Fitting a nanobody to the helices of a TetR regulator

A helical protein surface poses a problem of mixed chemistry. Nonpolar side chains that favor burial lie beside charged and polar ones that need water or a hydrogen-bonding partner, and a binder must accommodate both. Here the target is a TetR-family transcriptional regulator from Cohaesibacter, possibly one domain of it, and the binder is a nanobody. All structures and binding outcomes are computed predictions, not measurements.

Target sequence: MSYLPKEQRRSEIIEAAIDVIQHQGLAAATVRNVAKATASSPGQIHHHFDSADALRAEALLCLWQRMKIEFLSQIKTTSPLETLIANLGGCAQKEVKETFAQLYKDLLEASRMSETMHAVLMQIMNNSKVKYSELLKAAQEEGELHQDADIEKLALSILALAFGFGFMKDIAFTNYEVHDVVRFQIDLVNRACGGSA

Starting nanobody: EVQLVESGGGLVQTGGSLRLSCTASGSTFDFDAMGWYRQVPGTQYELVAGIVGDTNAFYEDSVKGRFTISRDNAKNTLYLQMNSLKPEDTGMYYCAGATDTDALLSWGQGTQVTVSS

Structure prediction before any mutation:
Amino acid sequence: MSYLPKEQRRSEIIEAAIDVIQHQGLAAATVRNVAKATASSPGQIHHHFDSADALRAEALLCLWQRMKIEFLSQIKTTSPLETLIANLGGCAQKEVKETFAQLYKDLLEASRMSETMHAVLMQIMNNSKVKYSELLKAAQEEGELHQDADIEKLALSILALAFGFGFMKDIAFTNYEVHDVVRFQIDLVNRACGGSA
Amino acid sequence: EVQLVESGGGLVQTGGSLRLSCTASGSTFDFDAMGWYRQVPGTQYELVAGIVGDTNAFYEDSVKGRFTISRDNAKNTLYLQMNSLKPEDTGMYYCAGATDTDALLSWGQGTQVTVSS
Repeated sequence: MSYLPKEQRRSEIIEAAIDVIQHQGLAAATVRNVAKATASSPGQIHHHFDSADALRAEALLCLWQRMKIEFLSQIKTTSPLETLIANLGGCAQKEVKETFAQLYKDLLEASRMSETMHAVLMQIMNNSKVKYSELLKAAQEEGELHQDADIEKLALSILALAFGFGFMKDIAFTNYEVHDVVRFQIDLVNRACGGSA
Repeated sequence: EVQLVESGGGLVQTGGSLRLSCTASGSTFDFDAMGWYRQVPGTQYELVAGIVGDTNAFYEDSVKGRFTISRDNAKNTLYLQMNSLKPEDTGMYYCAGATDTDALLSWGQGTQVTVSS
């Protein structure tokens, strides 16, 4: 019998919840379904997690971190601006796009009825904004952006373009594809560059 | 800023084993996620194995069952145990970690793994 079975069991439960979320959606990741997937009882799940939303939150954040290091990882580049552009282009990959779009839809709906899911959504959005802000600030400090560029506004605008066009595409208001949206984001950043005043 | 240093690479025959280490210097080992990446010259980096938190490991399909990622926070070290090595596992191996803000990934300098037939 394992010396630390509790920690291994908890990791197995999280993995099962991630699999359920990826294949069946966020709402399907109930204590009952995850217990079934791990050949456990609901009581064994509750040993580790206070609620279905607590389980979902940890599974979602784990999944987000996996996707971050798998698909949004930094490529060795020569400048902060190149790093930002590479990160935007990486988000255009089809598998990343489809996974993120579905996760955001599920999470947005759940956040209306769950403070825990709202906190997850806020964490994901704030971390993304901080990432863009820090890259943009570094680019400005190296002279790649105008000294009067509004870094916080640019970072928020990059996010707003992704969510806004995602919503418009979802309701068939526009035919723009993800690579078009990335082009819009890059164009916005380029207007702040010193070489294209 | 945290510096990551990879070690443990070398020349090994097909079917052999190596254990890679990645040690952080100068600070606490507080990455939310870490990974081992490899690059064959002239190719893109690929994630070989990742770990979220202390225990949630995941792997590229080609190494699943052969490689094991783990971390030891007391030693500020990330490990990759590589068993049943194949010539296609040859490459420069890098570790990287990301903090809770997602601002930047930190990269190590790399350690060479060469698997001969």

Numbering runs sequentially along each chain, without an antibody numbering scheme. Every change is made in the binder's parent sequence, meaning the best design so far.

At the start, binder A33 in the CDR1 loop, L47 in the framework and F58 in CDR2 gather around target I69, whose backbone hydrogen-bonds to binder Y37. CDR2 also reaches target S11, C62, Q65 and R66, while CDR3 meets target K68, V130, K131 and E134.

Trial 1 combines F58G, T101Q and D102I, which presumably make the binder far inferior to the parent sequence. No reliable pose emerges. In CDR2, glycine removes the ring that lay against target R66 and I69. In CDR3, isoleucine cannot keep the salt bridge from binder D102 to target K68, and glutamine lengthens the side chain beside target V130. Any of these could be responsible.

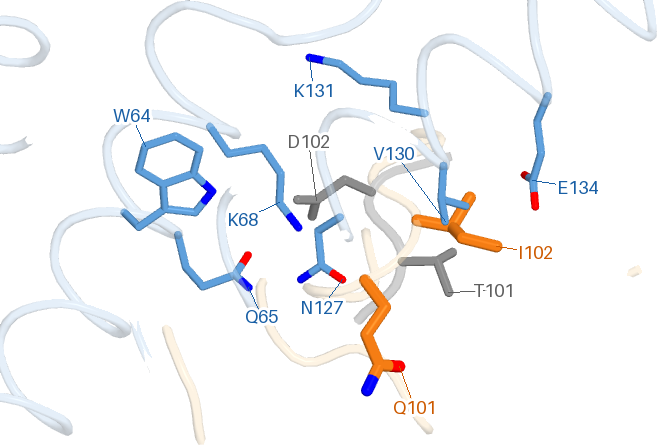
T101Q and D102I laid onto the parent's pose near target K68, V130 and K131, with old side chains gray, new ones orange and target residues blue. Each close-up shows one of several predicted models, with close polar atoms joined by dashes; only those that persist from model to model count as bonds in the text.

In trial 2, M34L with A103M is predicted to be about binding-neutral. Binder position 34 in CDR1 only grazes target I69 with either side chain. In CDR3, methionine rests on target K131 where alanine met E134, apparently an even exchange. The parent sequence stays.

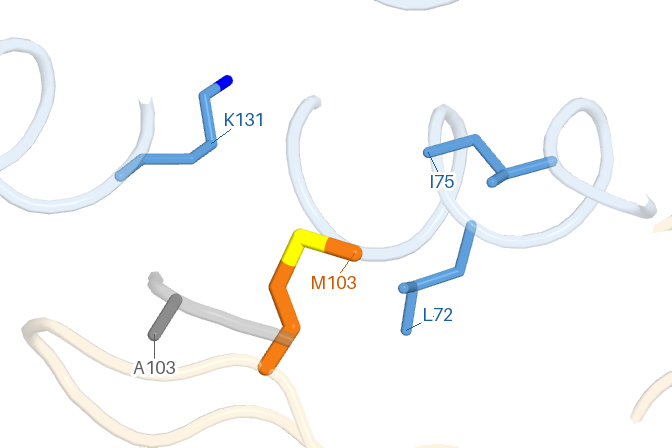
A103M near target L72, I75 and K131, with the old binder laid onto the new pose.

With G35N, F58L and T99S in trial 3, predicted binding weakens sharply, and the pose becomes uncertain. Asparagine adds bulk where binder G35 skimmed target I69, and leucine offers less surface than phenylalanine to target R66 and I69. Binder T99 bonded to target K68 through its backbone, which serine could also do in principle.

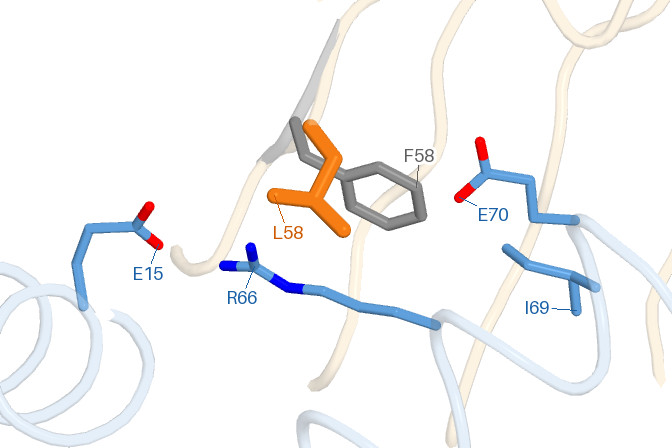
F58L laid onto the parent's pose near target R66, I69 and E70.

Trial 4 makes V52L and L105R, presumably leaving the binder far inferior to its parent. Again there is no dependable model of the complex. Binder V52 sat against target C62, Q65 and R66, where leucine may be too long. Binder L105 had no persistent contact, but arginine adds a charge to CDR3 that could also interfere.

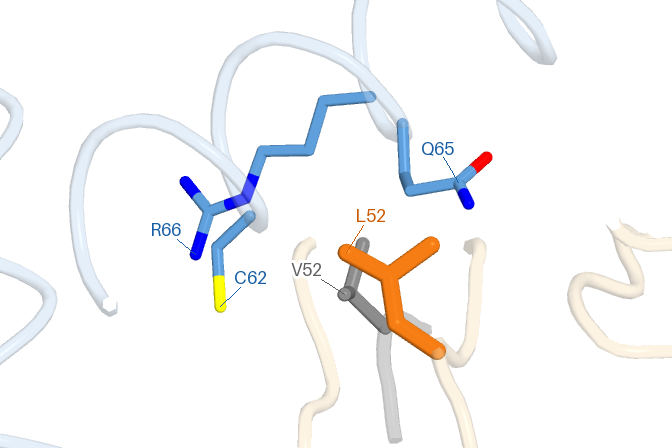
V52L beside target C62, Q65 and R66.

In trial 5, T55V with F58M is a large predicted gain for binding. Both lie in CDR2. Valine gives up threonine's backbone hydrogen bond to target S11 and just brushes target E7, while methionine still covers target R66 and I69. The pose shifts, and CDR3 gains contacts: binder D100 packs against target N127, and the backbones of binder D102 and A103 hydrogen-bond to target K68 and N87, respectively. This reseating may explain the gain, though neither change can be credited alone. Both enter the parent sequence.

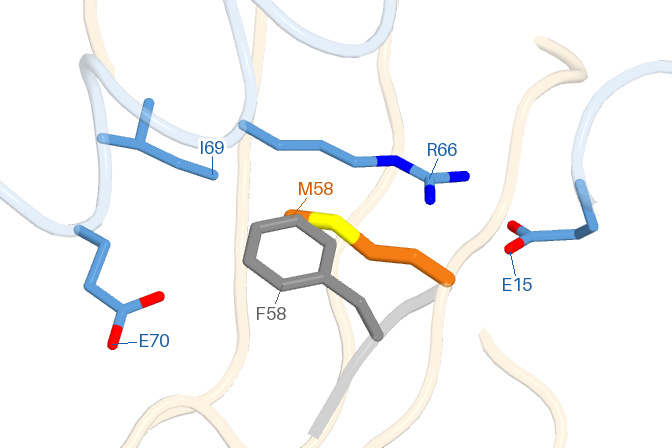
F58M beside target R66, I69 and E70.

With N56T, D100E and A103M in trial 6, predicted binding falls steeply, and no pose can be trusted. Threonine alters the CDR2 contact with target C62. Glutamate extends the carboxylate with which binder D100 hydrogen-bonded to target Q65 and N127. Methionine was tolerated at binder position 103 earlier, but alanine now sits against target K131 and L135, where room may be scarcer.

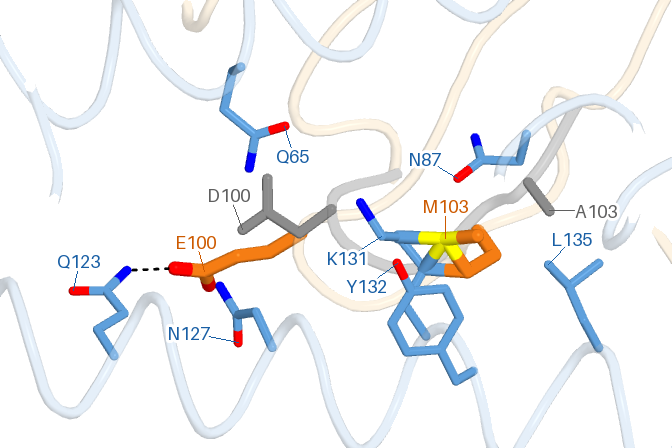
A103M and D100E among target Q65, N87, N127, K131 and L135.

Trial 7 introduces D32N, M58F and L104V, which presumably make the binder superior to the parent sequence. Neutral asparagine in CDR1 lightly touches target Q65, where aspartate had no stable partner. The restored phenylalanine covers target R66 and I69, so methionine is not essential there. In CDR3, valine skims target L72, I75, T77 and T83, replacing leucine's firmer packing on I75 and T83. Binder D100 also loses its hydrogen bond to target N127, so the contacts do not readily explain the improvement. All three changes are carried forward.

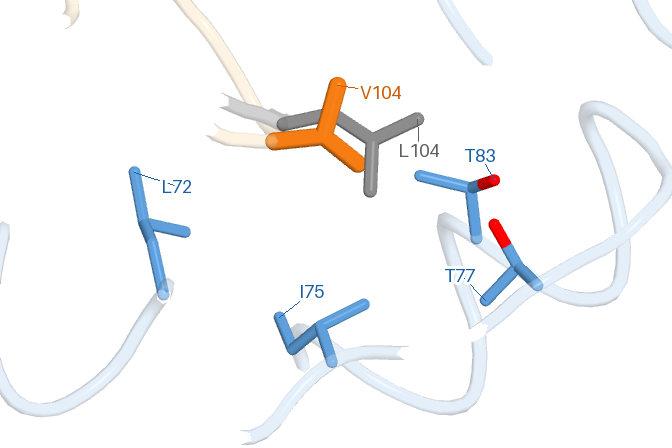
L104V near target L72, I75, T77 and T83.

In trial 8, the set N56L, T101E and V104S is a large predicted loss for binding. Leucine reaches target I14 and keeps C62, but cannot make the hydrogen bond from binder N56 to target S11. Glutamate retains target V130 but leaves N127, and serine only grazes target L72. The added nonpolar contact seems insufficient to offset these losses.

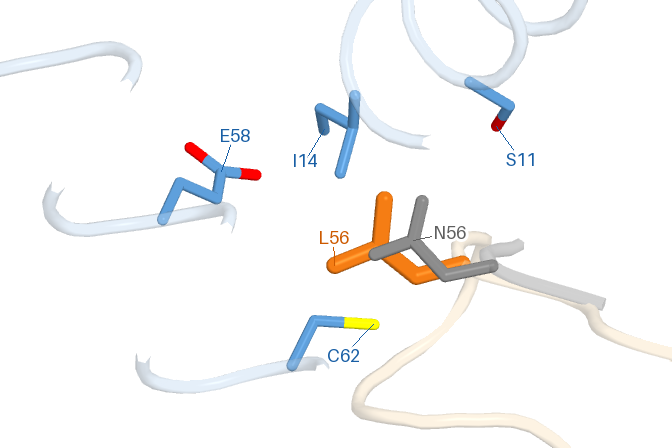
N56L among target S11, I14, E58 and C62.

With A33L, N56H and T101D in trial 9, modelled binding weakens greatly. Leucine in CDR1 extends from target I69 to Q65 and K68. Histidine touches target I14 and hydrogen-bonds to E58 instead of S11, while aspartate loses target N127. As in trial 8, the S11 bond disappears and an acid lies beside nonpolar target V130, and either could be costly.

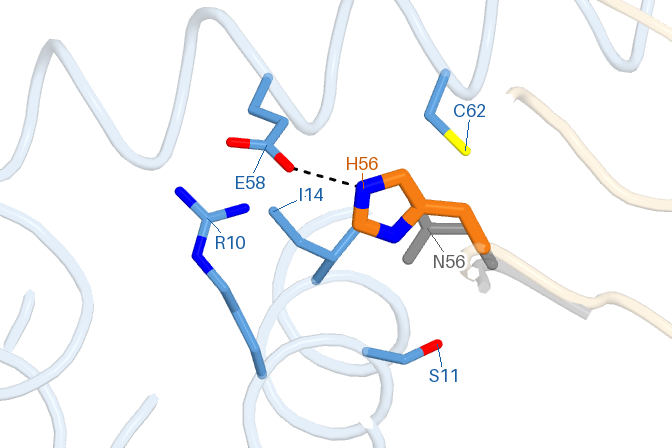
N56H among target S11, I14, E58 and C62.

Trial 10 pairs D100S with V104A, presumably making the binder much poorer than its parent. Serine only brushes target Q65 and N127, without aspartate's hydrogen bond to Q65 or its backbone bond to target K68. Alanine makes no lasting contact. Binder T101 also leaves target N127, and binder L105 leaves target I69, suggesting that the smaller side chains loosen CDR3 more widely.

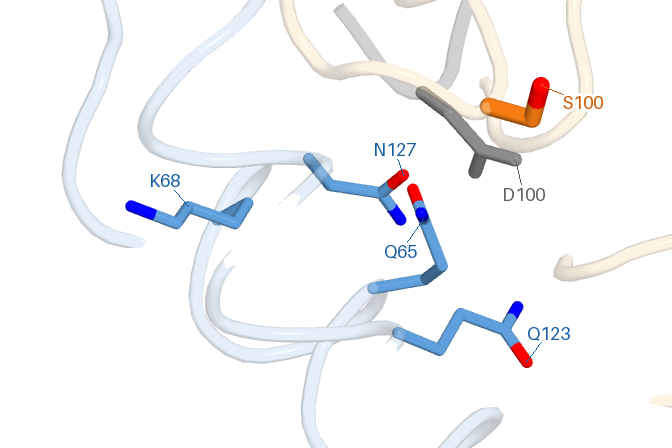
D100S near target Q65, K68 and N127.

In trial 11, N32Y with T101H is a heavy predicted loss for binding. Tyrosine lies more fully against target Q65 than asparagine did, and histidine keeps threonine's contacts with target N127 and V130. The contacts do not account for this result.

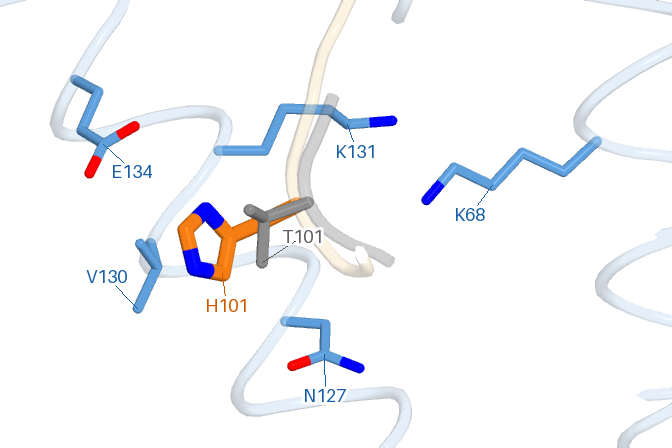
T101H near target K68, N127 and V130.

With F58D and D100Y in trial 12, computed binding drops sharply. Aspartate at binder position 58 stays against target R66 but abandons I69, a poor partner for a charge. Tyrosine keeps the backbone bond to target K68, yet merely packs against target Q65 and loses N127. Fresh contacts, including binder V52 with target R66, appear not to compensate.

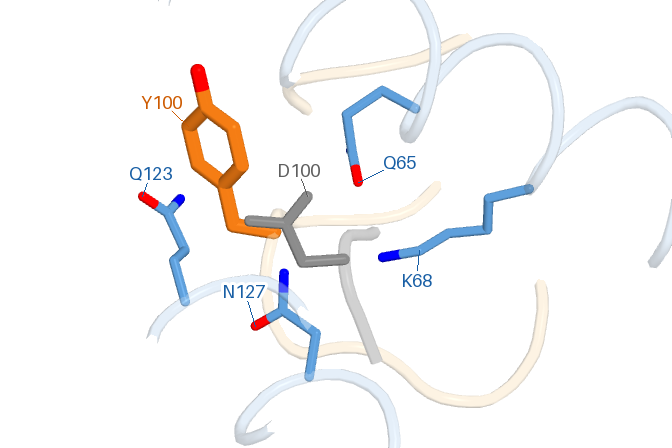
D100Y near target Q65, K68 and N127.

Trial 13 makes A98W and A103Y in CDR3, presumably rendering the binder far inferior to the parent sequence. Tryptophan presses against target K68 and L72, where alanine only skimmed I69 and L72. Tyrosine adds target T83 but loses the backbone bond to target N87. The backbone bonds from binder T99 and D100 to target K68 also vanish, so the rings may be displacing the loop.

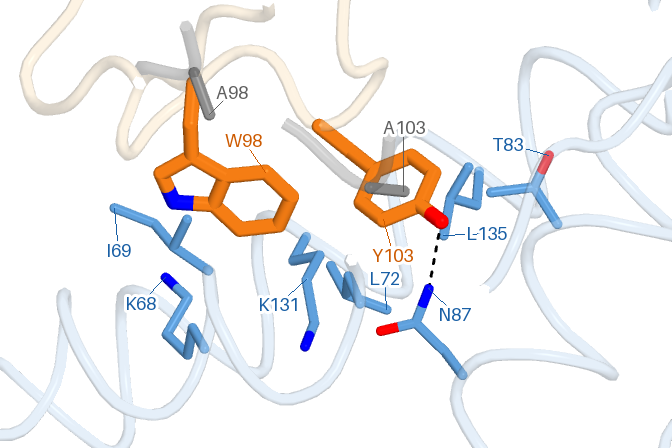
A103Y and A98W among target K68, L72, T83, N87 and K131.

In trial 14, the combination D54G, T101S and L105I is a large predicted loss for binding. Binder position 54 in CDR2 has no regular contact before or after, and serine preserves the contacts with target N127 and V130. Isoleucine keeps only L72 of leucine's target partners I69, L72 and S73, and binder A103 loses target N87 and L135. Branching nearer the backbone may fit poorly, although the other changes could contribute.

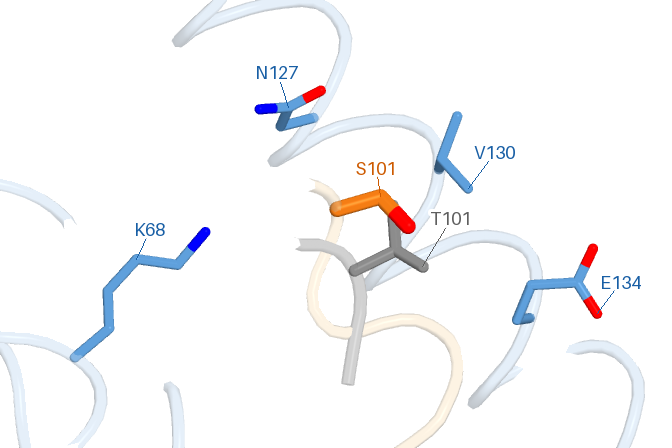
T101S near target K68, N127 and V130.

With M34L and A103L in trial 15, predicted binding weakens markedly. Binder position 34 still just brushes target I69, whereas leucine at 103 loses alanine's hold on target N87, K131 and L135. Binder D100 loses its bond to target Q65, and binder L105 leaves target I69 and S73. Since M34L was tolerated in trial 2, albeit in another parent, crowding at 103 is the likelier cause.

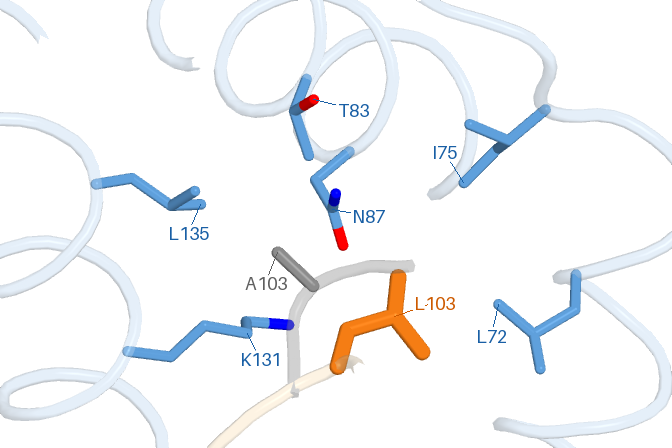
A103L near target N87, K131 and L135.

Trial 16 combines D100N and L105Y, which presumably make the binder much worse than its parent. Asparagine trades aspartate's bonds to target Q65 and K68 for a backbone bond to target N127, and tyrosine loses leucine's packing on target I69, L72 and S73. The pose shifts, breaking the bond from binder A103 to target N87 and bringing binder D54 near target E7, where like charges may repel.

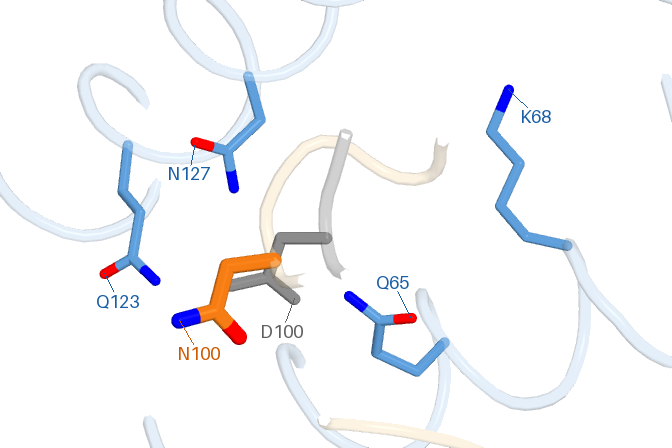
D100N near target Q65, K68 and N127.

The best design overall comes from trial 7 and differs from the start by D32N, T55V and L104V. Its interface is modelled with confidence, and it is predicted to bind far better than the starting nanobody.

Final sequence: EVQLVESGGGLVQTGGSLRLSCTASGSTFDFNAMGWYRQVPGTQYELVAGIVGDVNAFYEDSVKGRFTISRDNAKNTLYLQMNSLKPEDTGMYYCAGATDTDAVLSWGQGTQVTVSS

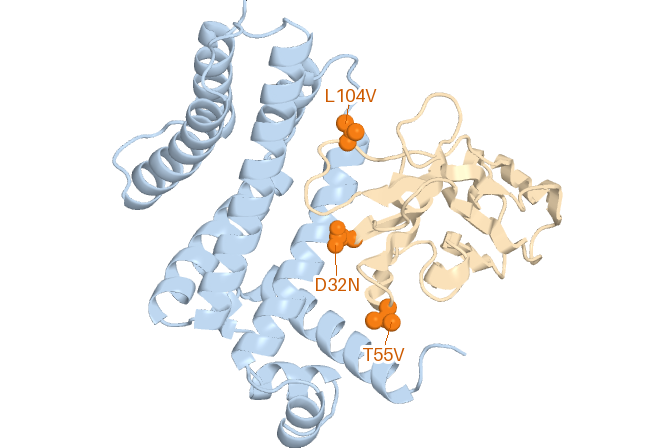
The final complex, with the target pale blue, the binder pale orange and side chains that differ from the start as orange spheres.

Because the changes came in groups, the preferences at single positions remain inferences. The predictions favor nonpolar cover for target I69, supplied by binder A33, L47, L105 and phenylalanine or methionine at 58. In CDR2, they favor valines at 52 and 55, and asparagine at 56 to hydrogen-bond with target S11. In CDR3, they favor aspartate at 100 for target Q65, threonine at 101 against target N127 and V130, and valine at 104. Small alanines at 98 and 103 seem to leave the loop's backbone free to bond with target K68 and N87.

The predictions argue against charge at binder positions 58 and 101, bulk at 98 and 103 in the final pose, very small side chains at 104, and replacing D100 or L105. Above all, they disfavor added packing that comes at the expense of the hydrogen bonds seating CDR3 against the helices.